Client: A tryptophan in a target loop is the most distinctive residue of this site, on a LytR C-terminal domain-containing protein from Micromonospora sediminicola.

The target sequence: MGGGRSGGRSRTWWTAGLTLVVGLVGCESSKETDPVPSASNAPQVGAVPATPGCPAGFVGARIWAPGREDTKISIVNASGHANRGAVVASELRTFRFEVLAVTQAPEVHDGVAVLRYGPQTVGAAWNLQAFFPDGVTLQFELRRVDDVVEVAIGKRFSQLPDITEVNQATAKLPLPTAPPGTCPIPPI

The starting minibinder: QKLTPEELLEIMSKYGVEKPKSLEEAREMLEFFRKKYPGKDDKKILDNPLNSRIIYQQFKEAKKQ

Consultant: That is the target's Trp64, which the binder meets through Tyr37 in a loop and Asn51, Ile54 and Ile55 in helix 4. All structures and binding effects here are computed, not measured.

Client: Which direction does predicted binding move with glutamine in place of the binder's Leu50?

Consultant: Upward, and this becomes the baseline. Leucine, in helix 4, only rests against the target's Trp126. Glutamine keeps that contact, reaches Ala65 and Pro176, and hydrogen-bonds to the backbone of Ile63, Gly123 and Asn127. Its amide probably suits these polar backbone groups. The binder's Lys44 also gains a salt bridge to the target's Asp70.

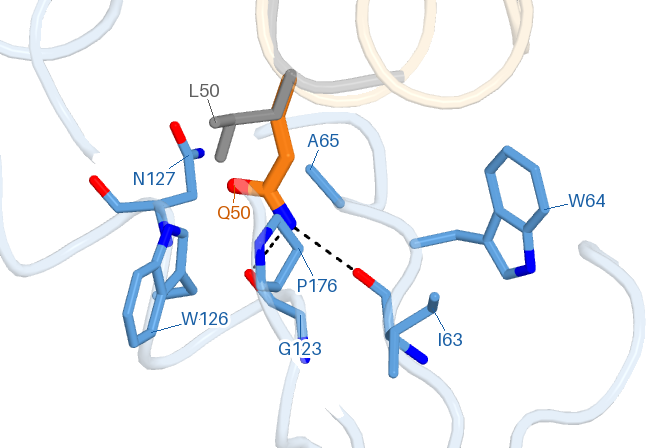
Glutamine in place of Leu50 near Ile63, Gly123, Trp126 and Asn127, with the old side chain gray, the new one orange and target residues blue. The close-ups each come from a single predicted structure, whose polar contacts are dashed; the text counts only contacts that most of the models share.

Client: Any binding penalty from leucine in place of Ile54?

Consultant: None predicted, and no bonus either, so the baseline stays. Leucine still touches the target's Ile63 and Trp64 but leaves Pro176. Small gains and losses at neighbouring residues may cancel out.

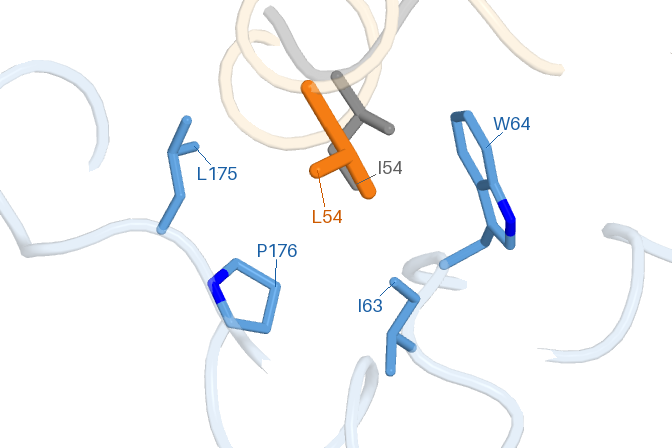
Leucine in place of Ile54, with the target's Ile63, Trp64 and Pro176.

Client: Do asparagine in place of Gln1, leucine in place of Gln50 and phenylalanine in place of Tyr56 weaken binding?

Consultant: Yes, in the prediction, so none is kept. Positions 1 and 56 make no lasting target contact before or after. Leucine touches the target's Trp126 and Pro176 but loses glutamine's hydrogen bonds, the likeliest cause.

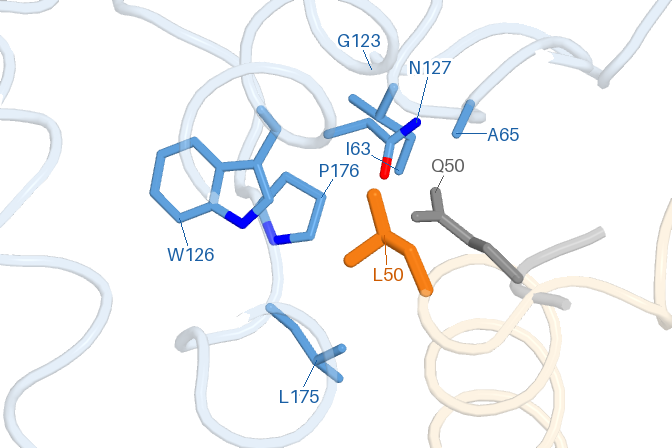
Leucine in place of Gln50, with the target's Gly123, Trp126, Asn127 and Pro176.

Client: Which way does binding go with valine in place of Ile54?

Consultant: The prediction stays flat, and isoleucine remains. The shorter valine holds the target's Trp64 and Pro176 but loses Ile63, and the Lys44 salt bridge disappears. This hydrophobic spot seems to accept several aliphatic shapes.

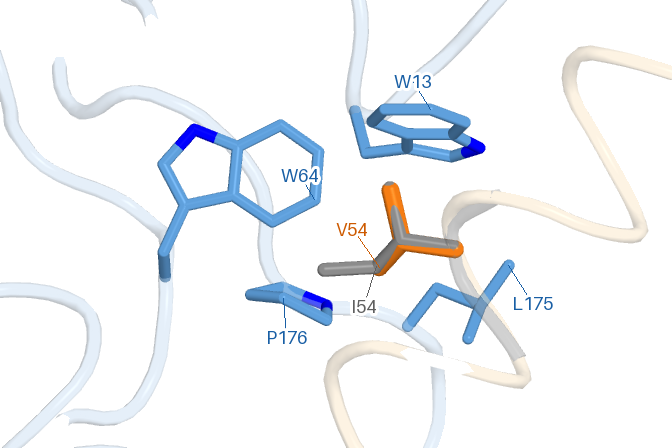
Valine in place of Ile54 near the target's Trp64 and Pro176, with the old binder overlaid on the new pose.

Client: Is there a penalty for phenylalanine in place of Lys40?

Consultant: Yes, a large predicted one, so lysine stays. From its loop, lysine hydrogen-bonds to the backbone of the target's Pro187. Phenylalanine trades that for nonpolar contact with Pro186, Pro187 and Ile188. The rigid ring may fit poorly against the target's tail, though the contacts don't explain so large a drop.

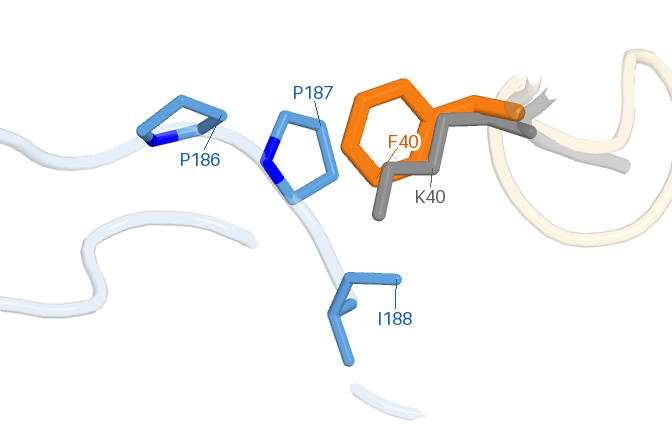
Phenylalanine in place of Lys40, with the target's Pro186, Pro187 and Ile188.

Client: Is binding weakened by asparagine in place of Lys40, leucine in place of Arg53 and valine in place of Ile55?

Consultant: It is predicted to be, and the baseline holds. Asparagine touches the target's Pro187 and Ile188 without lysine's hydrogen bond. Leucine, in helix 4, keeps Leu175 but loses arginine's bonds to the Thr170 and Leu173 backbone. Valine still meets Trp64. This step cannot apportion the loss.

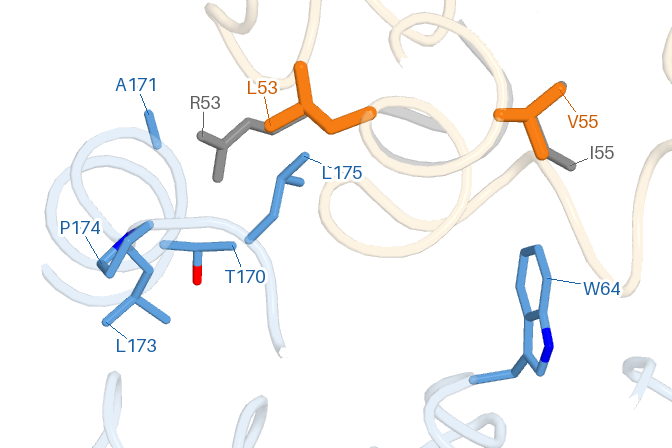
Leucine in place of Arg53 and valine in place of Ile55, with the target's Trp64, Thr170, Leu173 and Leu175.

Client: Where does binding move with tyrosine in place of Val17, threonine in place of Gln50 and leucine in place of Arg53?

Consultant: Steeply downward in the prediction, so all are dropped. Tyrosine keeps the loop's contact with the target's Ala171 and adds a hydrogen bond to the Thr170 backbone. But the short threonine reaches only Pro176, and leucine only Leu175. Losing the backbone bonds of both positions probably outweighs that gain.

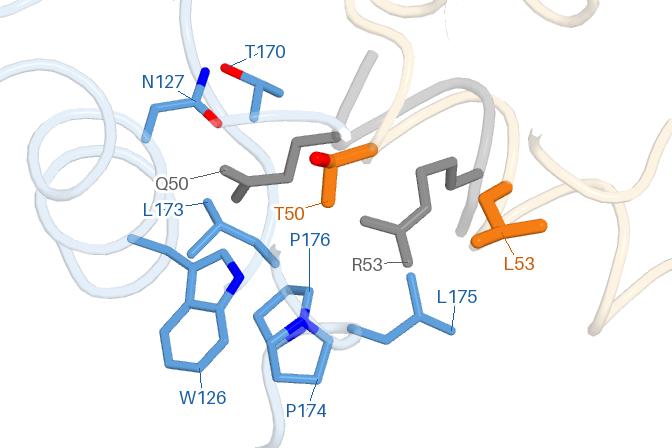
Threonine in place of Gln50 and leucine in place of Arg53, with the target's Trp126, Thr170, Leu175 and Pro176.

Client: Any penalty from leucine in place of Arg53 by itself?

Consultant: Yes, a predicted penalty, so arginine stays. Its long side chain lies along the target's Leu175 and donates hydrogen bonds to the Thr170 and Leu173 backbone, where a helix ends. Leucine has no side-chain donors and only grazes Leu175, which plausibly explains the loss.

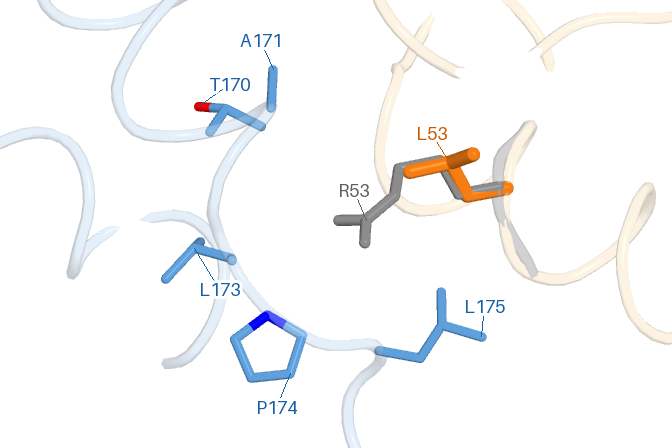
Leucine in place of Arg53, with the target's Thr170, Leu173 and Leu175.

Client: Do phenylalanine in place of Tyr15, leucine in place of Tyr37 and glutamine in place of Asn51 weaken binding?

Consultant: Yes, greatly, by prediction, and they are discarded. In the baseline, Tyr15 in helix 1 meets the target's Asn167, Tyr37 spans Trp64, Pro186 and Pro187, and Asn51 sits against Trp64 while bonding to the Ala65 backbone. The variant has no reliable placement on the target, so its contacts can't be read.

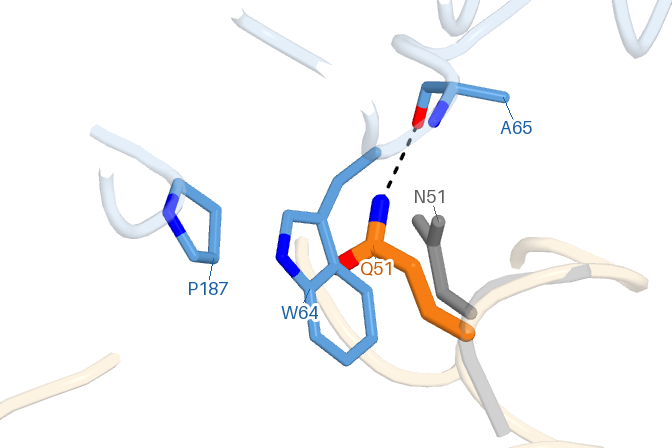
Glutamine in place of Asn51, with the target's Trp64 and Ala65.

Client: Which direction with arginine in place of Tyr15, leucine in place of Pro49 and glutamate in place of Asn51?

Consultant: Predicted binding falls sharply, leaving the baseline unchanged, and the placement is again uncertain. Pro49 ordinarily rests on the target's Thr170. Both of these steps lengthen Asn51, so its short amide may be what fits beside Ala65, but both also change Tyr15, and neither isolates a cause.

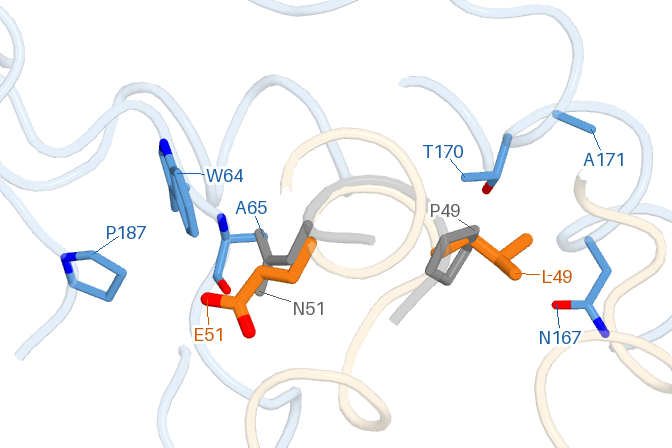
Glutamate in place of Asn51 and leucine in place of Pro49, with the target's Trp64, Ala65 and Thr170.

Client: Any cost to lysine in place of Tyr15, leucine in place of Gln50 and leucine in place of Ile54?

Consultant: Neither cost nor bonus is predicted, so the baseline stands. Lysine only brushes the target's Asn167 and Ala171, suggesting Tyr15 is replaceable. Leu50 loses glutamine's bonds but nestles among Trp126, Asn127, Thr170 and Leu173, while Leu54 trades Ile63 for Leu175. New hydrogen bonds from the binder's Asn48 to Asn127 and Arg53 to Ala171 may compensate.

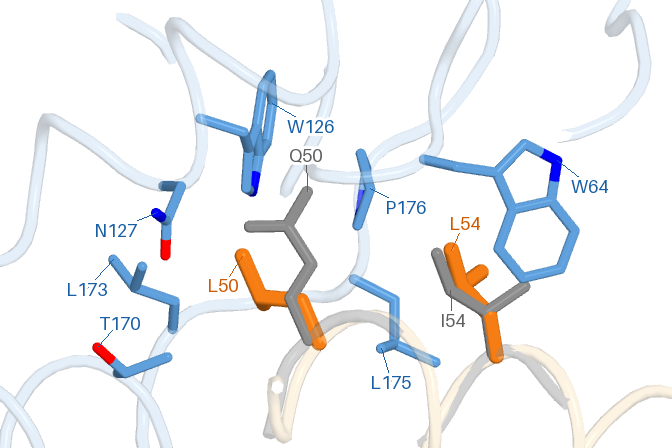
Leucine in place of both Gln50 and Ile54 near the target's Trp64, Trp126 and Leu175, with the old binder overlaid on the new pose.

Client: Do leucine in place of Lys40, valine in place of Ile45 and glutamine in place of Asn48 weaken binding?

Consultant: No, predicted binding looks unaffected, and none is adopted. Leucine touches the target's Pro187 and Ile188, valine in helix 3 retains Pro187, and glutamine skims the loop around Ala65. Lysine's hydrogen bond is dispensable here, suggesting that phenylalanine's trouble is its bulk or shape.

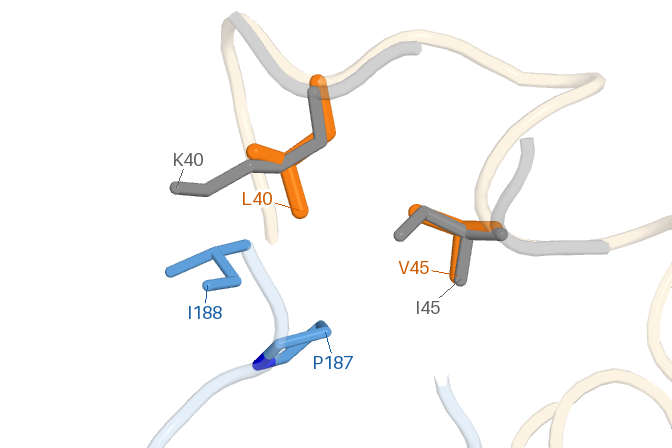
Leucine in place of Lys40 and valine in place of Ile45, with the target's Pro187 and Ile188.

Client: How does binding move with leucine in place of Val17, glutamate in place of Asn48 and methionine in place of Gln50?

Consultant: It stays level in the prediction, so the baseline remains. Leucine keeps the target's Ala171, and glutamate settles against Pro66 and Gly67. Methionine gives up glutamine's bonds but touches Trp126, Leu173 and Pro176. Nonpolar contact, perhaps helped by the other substitutions, may offset the loss.

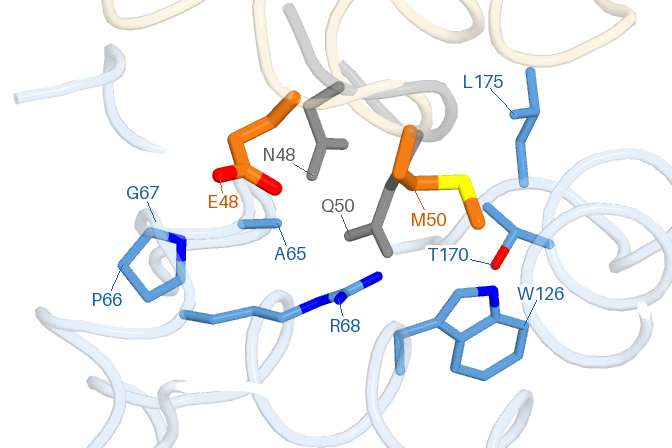
Methionine in place of Gln50 and glutamate in place of Asn48, with the target's Pro66, Gly67 and Trp126.

Client: Any penalty from leucine in place of each of Val17, Ile54 and Ile55?

Consultant: None; the prediction is a bonus, and this becomes the baseline. Leu17 keeps the target's Ala171, Leu54 keeps Ile63 and Trp64 while leaving Pro176, and Leu55 stays on Trp64. The binder's Tyr37 gains a hydrogen bond to Trp64, and its Phe33 reaches Pro187, though Gln50 loses its bond to Ile63. The leucines may seat the binder better together; Leu54 alone is neutral, and no single substitution can be credited.

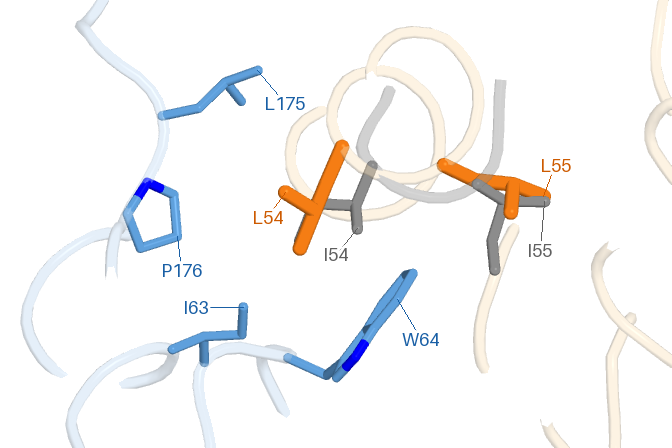
Leucine in place of both Ile54 and Ile55, with the target's Ile63, Trp64 and Pro176.

Client: Does alanine in place of Leu55 weaken binding?

Consultant: No, predicted binding is about the same, and leucine stays. Alanine still touches the target's Trp64, and the binder's Ile45 joins it there. The new Phe33 contact and Tyr37 hydrogen bond vanish, so neither seems essential.

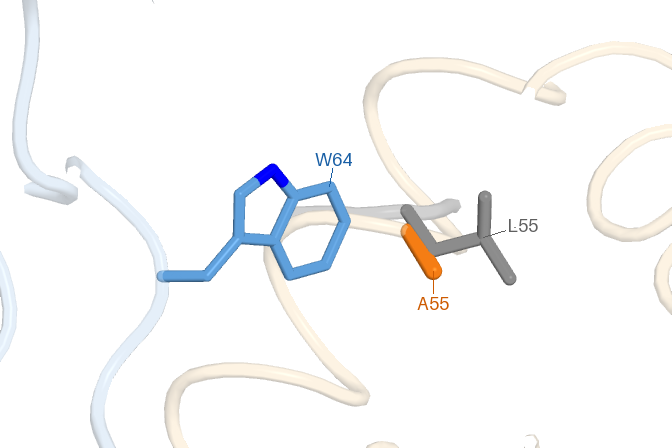
Alanine in place of Leu55, with the target's Trp64.

Client: Which design comes out best overall?

Consultant: The baseline carrying Leu17, Gln50, Leu54 and Leu55, predicted to bind far better than the start, with a confidently modelled interface.

Its sequence: QKLTPEELLEIMSKYGLEKPKSLEEAREMLEFFRKKYPGKDDKKILDNPQNSRLLYQQFKEAKKQ

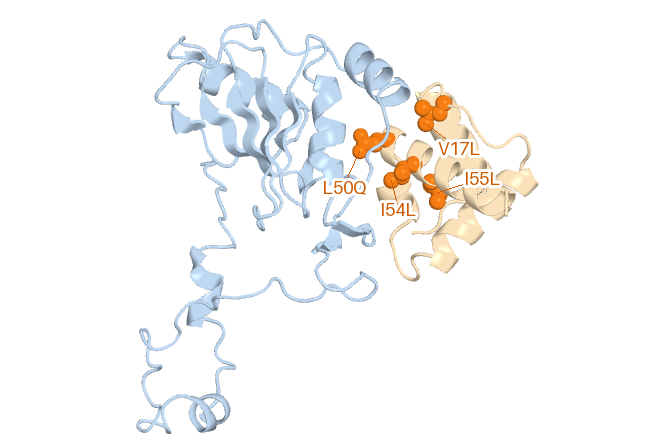
The final complex, with the target pale blue, the binder pale orange and side chains that differ from the start as orange spheres.

Client: What does this target want from a binder?

Consultant: The predictions favor long hydrogen-bonding side chains that reach its backbone: Arg53 for Thr170 and Leu173, and Gln50 for Gly123 and Asn127. Leucine or methionine at 50 keeps pace only alongside other substitutions.

Around the target's Trp64, they favor aliphatic residues at binder positions 54 and 55, with latitude in size. Tyr37, Pro49 and Asn51 look worth keeping, though none is tested alone. Leucine at 17 serves the target's Ala171, and lysine at 40 its Pro187. Avoid phenylalanine at 40, leucine at 53 and, less certainly, threonine at 50 or a longer side chain at 51.